Q: The target is the guanylate kinase-like domain of human MAGUK p55 subfamily member 2: RKTLVLIGAQGVGRRSLKNKLIMWDPDRYGTTVPYTSRRPKDSEREGQGYSFVSRGEMEADVRAGRYLEHGEYEGNLYGTRIDSIRGVVAAGKVCVLDVNPQAVKVLRTAEFVPYVVFIEAPDFETLRAMNRAALESGISTKQLTEADLRRTVEESSRIQRGYGHYFDLCLVNSNLERTFRELQTAME

The starting nanobody, numbered sequentially along its chain, is: QLQLVESGGGLVQAGGSMRLSCAASGSSIIEMSGWHRQAPGKQRELVAAIEDDVTFYDDSVKGRFTISRDNTKNTVYLQMNSLKVEDTAVYYCARLVRPAEIEVYWGQGTQVTVSS

Predicted structure:
Amino acid sequence: RKTLVLIGAQGVGRRSLKNKLIMWDPDRYGTTVPYTSRRPKDSEREGQGYSFVSRGEMEADVRAGRYLEHGEYEGNLYGTRIDSIRGVVAAGKVCVLDVNPQAVKVLRTAEFVPYVVFIEAPDFETLRAMNRAALESGISTKQLTEADLRRTVEESSRIQRGYGHYFDLCLVNSNLERTFRELQTAME
Amino acid sequence: QLQLVESGGGLVQAGGSMRLSCAASGSSIIEMSGWHRQAPGKQRELVAAIEDDVTFYDDSVKGRFTISRDNTKNTVYLQMNSLKVEDTAVYYCARLVRPAEIEVYWGQGTQVTVSS
Repeated sequence: RKTLVLIGAQGVGRRSLKNKLIMWDPDRYGTTVPYTSRRPKDSEREGQGYSFVSRGEMEADVRAGRYLEHGEYEGNLYGTRIDSIRGVVAAGKVCVLDVNPQAVKVLRTAEFVPYVVFIEAPDFETLRAMNRAALESGISTKQLTEADLRRTVEESSRIQRGYGHYFDLCLVNSNLERTFRELQTAME
Repeated sequence: QLQLVESGGGLVQAGGSMRLSCAASGSSIIEMSGWHRQAPGKQRELVAAIEDDVTFYDDSVKGRFTISRDNTKNTVYLQMNSLKVEDTAVYYCARLVRPAEIEVYWGQGTQVTVSS
């Protein structure tokens, strides 16, 4: 497999799982840096958080088909360049991607050979319990609203219904450490 | 560019404690930090990692080792208690950095030797 594609709702833990894979075996796993037309924040100086490009340059590259996925938020463009994925694969690494489900269709080629893992949200009460436990133990300082948790569960269900036929593996993330170990086992 | 300075290694008797430090300097934003180790004749393995105060530990060290960080000093620590002879290894600080590079930055390696 040349790419590992993590599909799931926002807030389900995909970024953390991606980062843990890379930290666990950085000779085997790599990832891409997203592009944006937004101006860097002071803390984001050149080369941090994103690759920053002008809107005009990014629009031209989008029209030329150079982006796997792209979107707009608050007047700024965001996207994942296909050439970034090629760079990771050419380095002999599995490219780990946390992209929207629509991108799976583009990746299903001999060039990228995707392994598609769906990270499923647990039910609402389980997700709420997980969030409370993390806050109480001091593991997390970020408090998610009840609306945030419901949105995650609802989005997870929508993705599973619409894209479930693409998934090679489904993992319910009721515990991040356990989910990561299951992912490790699947990648062995 | 990110520069890592590790400190704290050396020789310790079994049952003892030791703290490793890894200070980062440079303009890069660190997303995740961790410690790997490589014992003689073995492959390098992840020992512990930390991201936004969420920690992960290899089963062989859980309950004995604690990873922590001080963001004001851009430093990550590995507190090692109840050390065993099998903990003898070169310990490497690892930092996941974005977006300038797709790879993990490594420290120079710090020898930890646990004598019986």

A: Every change in binding discussed here is a computer's estimate from predicted structures, with nothing measured.

Q: The first round is Thr55→Ile, in the binder's CDR2. What happens?

A: It is computed to be strongly unfavorable, so the starting sequence remains the working design. Threonine has no lasting contact, while isoleucine rests against target Ile139 and forms a backbone hydrogen bond with it. Elsewhere, however, the binder loses a hydrogen bond to target Asn19, a salt bridge to Asp27 and packing against Trp24, which may outweigh the gains around CDR2.

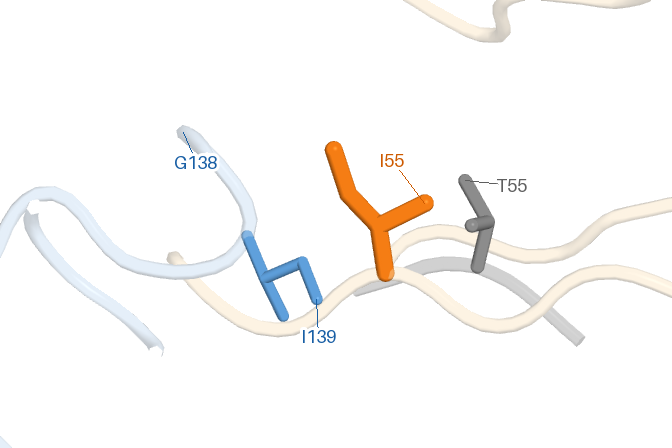
Thr55→Ile beside target Gly138 and Ile139, with the old side chain gray, the new one orange and target residues blue. Only one of the repeated predictions is pictured each time, with dashes for its possible hydrogen bonds; some don't hold up in repeat predictions, and the text doesn't count them.

Q: What about Phe56→Met, also in CDR2?

A: This replacement is computed to be favorable and enters the working design. Phenylalanine touches target Lys20, Glu177, Phe180 and Arg181; methionine keeps only Lys20 and Phe180. A slimmer, flexible hydrophobic chain may fit these helical residues more comfortably than a rigid ring.

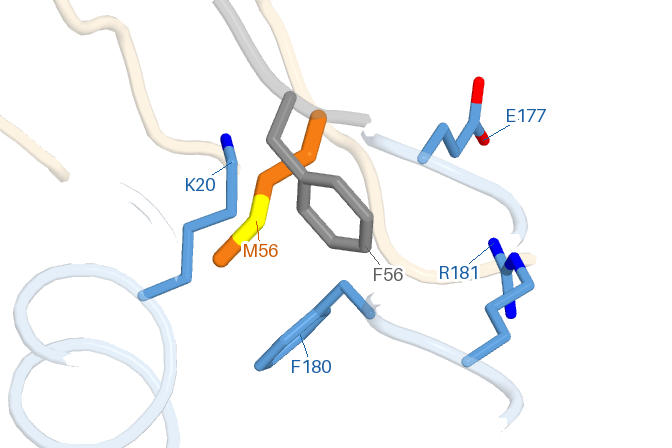
Phe56→Met with target Lys20, Glu177, Phe180 and Arg181.

Q: And Asp53→Gly in the same loop?

A: It is computed to be slightly favorable and is kept. Aspartate lies against target Ile139, which glycine only grazes, and binder Glu31 recovers a hydrogen bond to target Asn19 lost in the previous round. Removing a charge beside a hydrophobic residue may help.

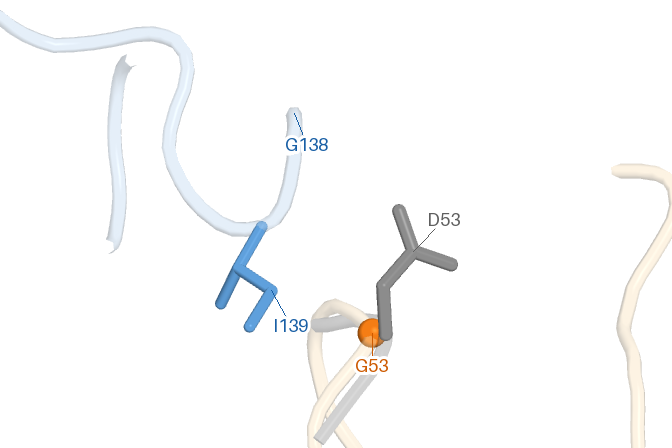
Asp53→Gly near target Gly138 and Ile139.

Q: How does Glu51→Gln in CDR2 fare?

A: The change is computed to be unfavorable, so glutamate stays. Glutamate hydrogen-bonds to target Ser16 and Asn19, whereas glutamine bonds only to Asn19. A carboxylate, with two accepting oxygens, seems better suited to this polar pair.

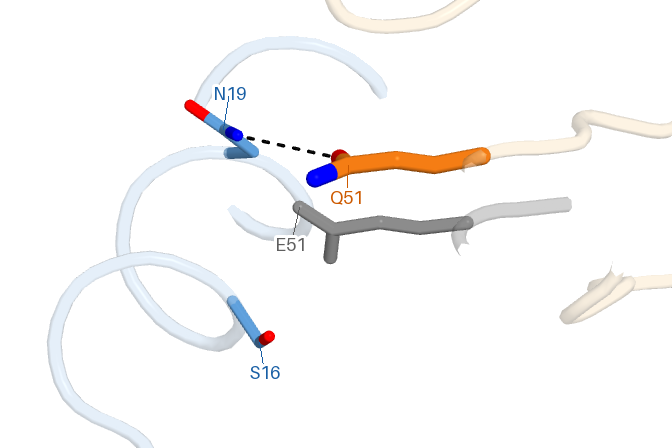
Glu51→Gln with target Ser16 and Asn19.

Q: What does Glu51→Met do?

A: It is computed to be probably unfavorable and is set aside. Methionine touches target Ser16 and Asn19 but makes neither hydrogen bond, suggesting that filling the space is not enough.

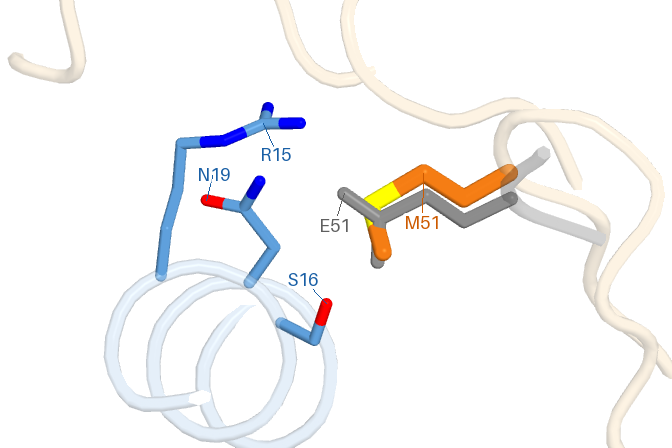
Glu51→Met with target Arg15, Ser16 and Asn19.

Q: Back at binder position 56, what about Met56→Trp?

A: Tryptophan is computed to be unfavorable, and methionine remains. The bulky ring keeps contact with target Phe180 but gives up Lys20, so it may be too large to settle against both.

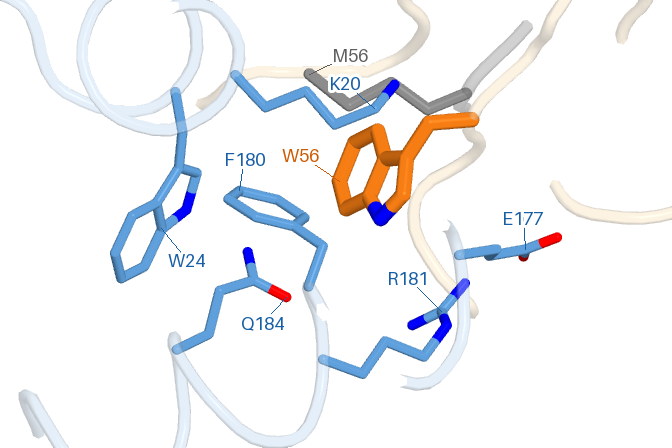
Met56→Trp amid target Lys20, Trp24, Glu177, Phe180 and Arg181.

Q: And Glu51→Leu?

A: That is computed to be strongly unfavorable and is dropped. Leucine scarcely reaches target Ser16 and Asn19, and binder Lys62 loses its salt bridge to target Glu177. All three replacements of Glu51 sacrifice the Ser16 hydrogen bond; leucine may suffer more because it offers neither bonding nor close packing.

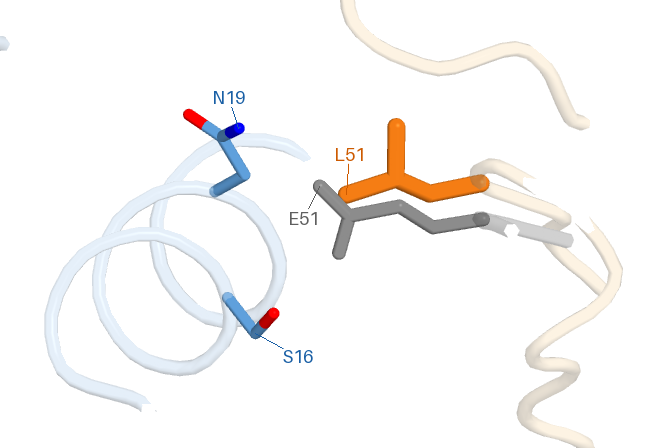
Glu51→Leu beside target Ser16 and Asn19.

Q: What comes of Thr55→Ala in CDR2?

A: It is computed to be about neutral, and the working design keeps threonine. Neither residue holds a steady contact with the target. Trimming this side chain appears tolerable, unlike enlarging it to isoleucine.

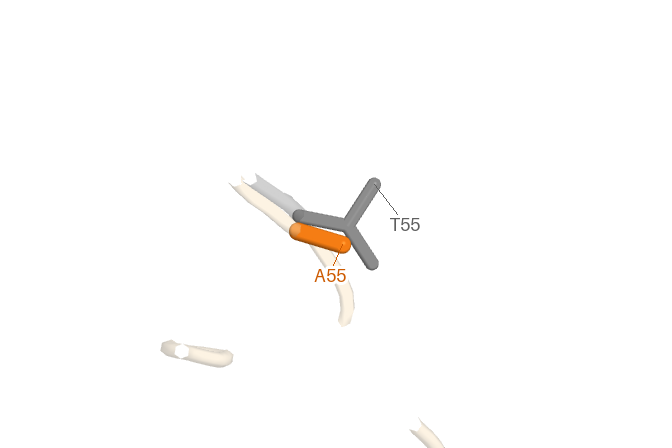
Thr55→Ala, with no target residue near enough to draw.

Q: Moving to CDR3, how does Ala94→Met do?

A: This round is computed to be unfavorable, so alanine stays. Alanine touches target Met23, and methionine extends to Ile22 and Pro26 as well. Meanwhile, binder Val104 loses target Pro26 and binder Ile102 loses target Val33, as though the longer chain displaces its neighbors.

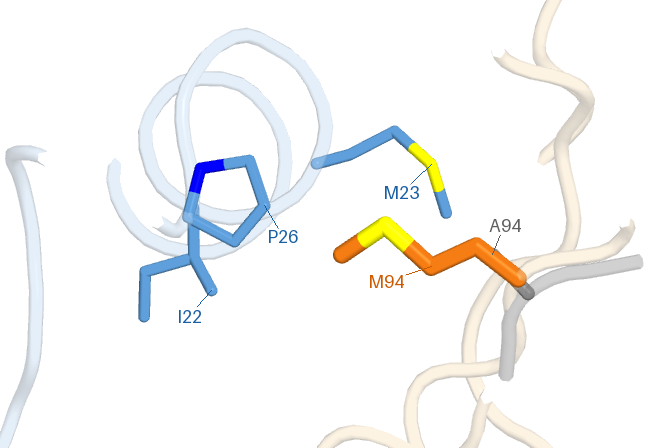
Ala94→Met with target Ile22, Met23 and Pro26.

Q: What about Pro99→Gly, further along CDR3?

A: Glycine is computed to be favorable and joins the working design. Proline sits against target Pro34, Gly49 and Tyr50. Glycine only brushes Val33 and the target loop from Gly47 to Tyr50, while binder Arg98 gains contact with target Gly49. The contacts alone do not explain the gain, though a freer backbone may let CDR3 settle better.

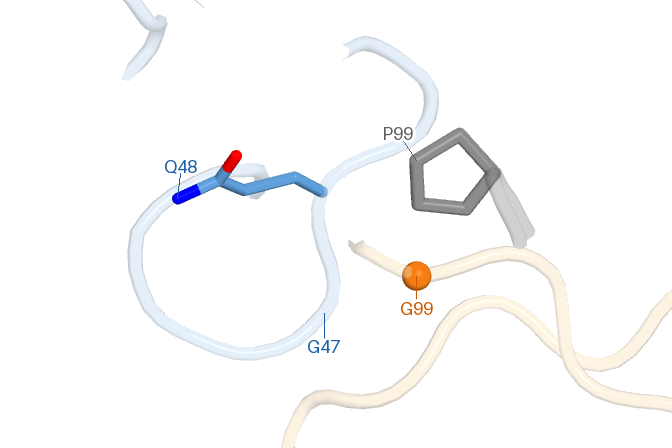
Pro99→Gly near target Gly47 and Gln48, with the old binder laid onto the new pose.

Q: And Ile102→Val in that loop?

A: The effect is computed to be roughly neutral, and isoleucine is retained. Isoleucine contacts target Thr31 and Val33, while the shorter valine has no stable partner. That packing may matter little, or new contacts elsewhere may compensate.

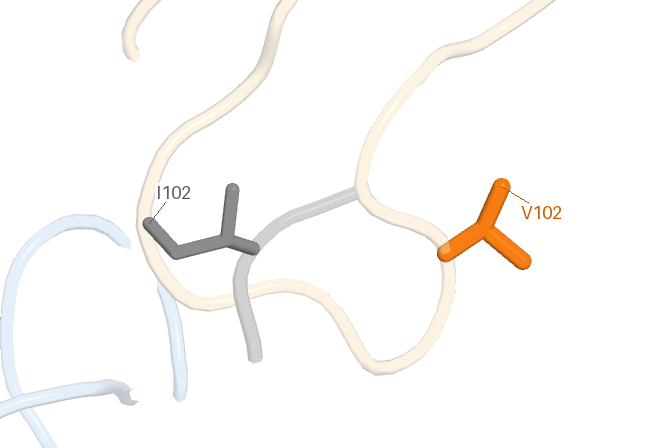
Ile102→Val, with the old binder laid onto the new pose and no target residue near enough to draw.

Q: In CDR1, what does Ile29→Gln bring?

A: It is computed to make little difference and is not carried forward. Isoleucine skims target Gln48 and Gly49. Glutamine lies against target Glu46 and Gly47 and forms hydrogen bonds with the backbone of Arg45 and Gly47. Such bonds may merely replace those made with water.

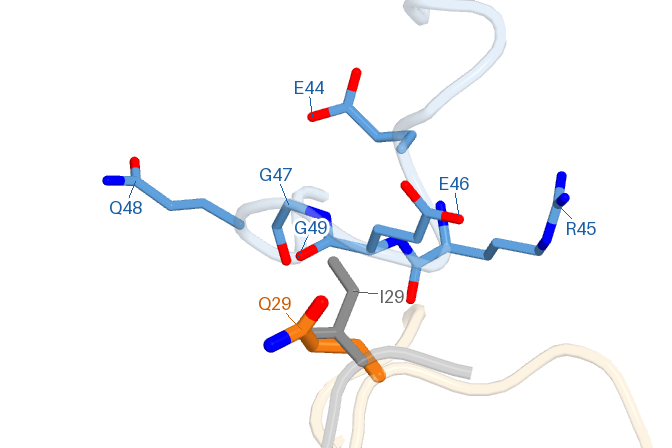
Ile29→Gln along target residues Glu44 to Gly49.

Q: How about Ala100→Glu in CDR3?

A: This too is computed to be about neutral, leaving alanine in place. Alanine makes only glancing contacts, whereas glutamate forms a salt bridge with target Arg45 and a backbone hydrogen bond with Gly47. Binder Arg98 and Ile102 lose packing, which could cancel the benefit.

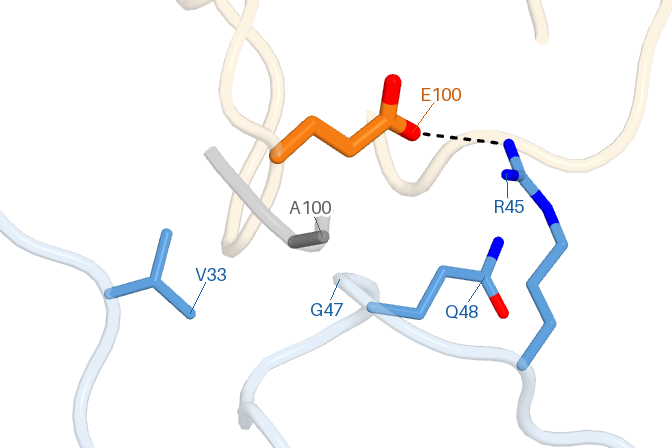
Ala100→Glu with target Val33, Arg45, Gly47 and Gln48.

Q: What happens with Met56→Gln in CDR2?

A: Glutamine is computed to be unfavorable, so methionine stays. Both touch target Lys20 and Phe180, and glutamine adds a hydrogen bond to Lys20. Its polar amide may be a poorer partner for the aromatic ring, and binder Glu51 also loses its bond to target Ser16.

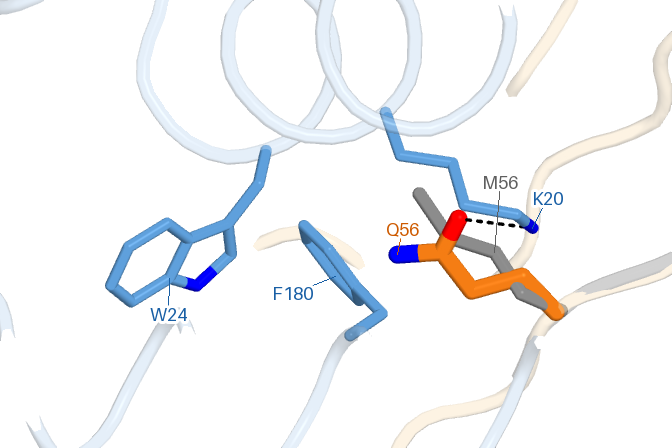
Met56→Gln with target Lys20, Trp24 and Phe180.

Q: And Gly99→Tyr in CDR3?

A: The replacement is computed to be unfavorable, and glycine remains. Where glycine hardly meets the target, tyrosine presses against its Arg45 and Gln48 and makes a backbone hydrogen bond with Gly49. Yet the binder loses packing against target Ile139 and Val33 and a salt bridge to Arg181. Bulk here may shift the wider interface.

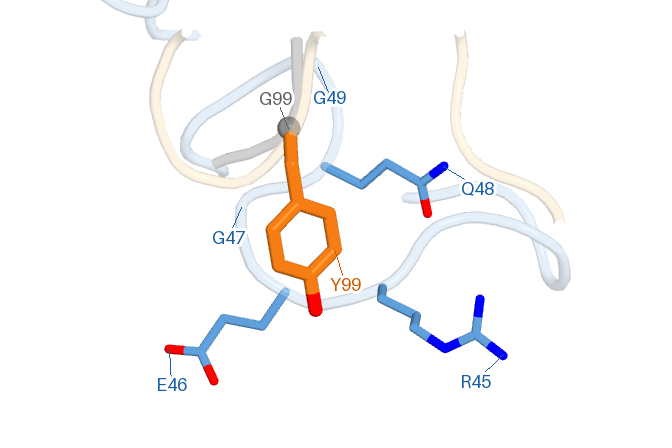
Gly99→Tyr along target residues Arg45 to Gly49.

Q: Which design is best overall?

A: The one carrying Asp53→Gly, Phe56→Met and Pro99→Gly. Together they are computed to be strongly favorable relative to the start, and the interface is predicted with confidence. Its sequence is: QLQLVESGGGLVQAGGSMRLSCAASGSSIIEMSGWHRQAPGKQRELVAAIEDGVTMYDDSVKGRFTISRDNTKNTVYLQMNSLKVEDTAVYYCARLVRGAEIEVYWGQGTQVTVSS

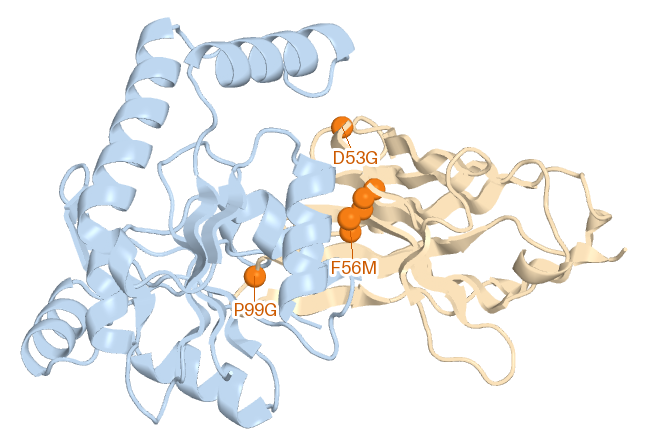
The final complex, with the target pale blue, the binder pale orange and the side chains changed from the start as orange spheres.

Q: What does this target want from a binder?

A: The predictions favor polar partners for the target helix around Arg15, Ser16 and Asn19. Binder Glu51 hydrogen-bonds to the latter two and appears preferable to glutamine, methionine or leucine, while binder Glu31 engages Arg15 and Asn19. At binder position 56, they favor a flexible hydrophobic chain that meets target Lys20 and Phe180 over an aromatic ring or an amide.

In the modelled complex, binder Met32, Leu46 and Ala94 surround target Met23, and binder His36, Val104 and Trp106 cover target Pro26. Binder Arg44, Asp59 and Lys62 form salt bridges with target Asp27, Arg181 and Glu177, respectively. Of these supporting positions only 94 is varied, so the preferences of the others are untested.

Elsewhere on the binder, the predictions favor small residues: glycine at 99, alanine at 94, threonine or alanine at 55 and, slightly, glycine at 53. They argue against adding bulk at 55, 94 or 99, where new local contacts come with losses elsewhere, and they show no clear reward for extra polar contacts from 29 or 100.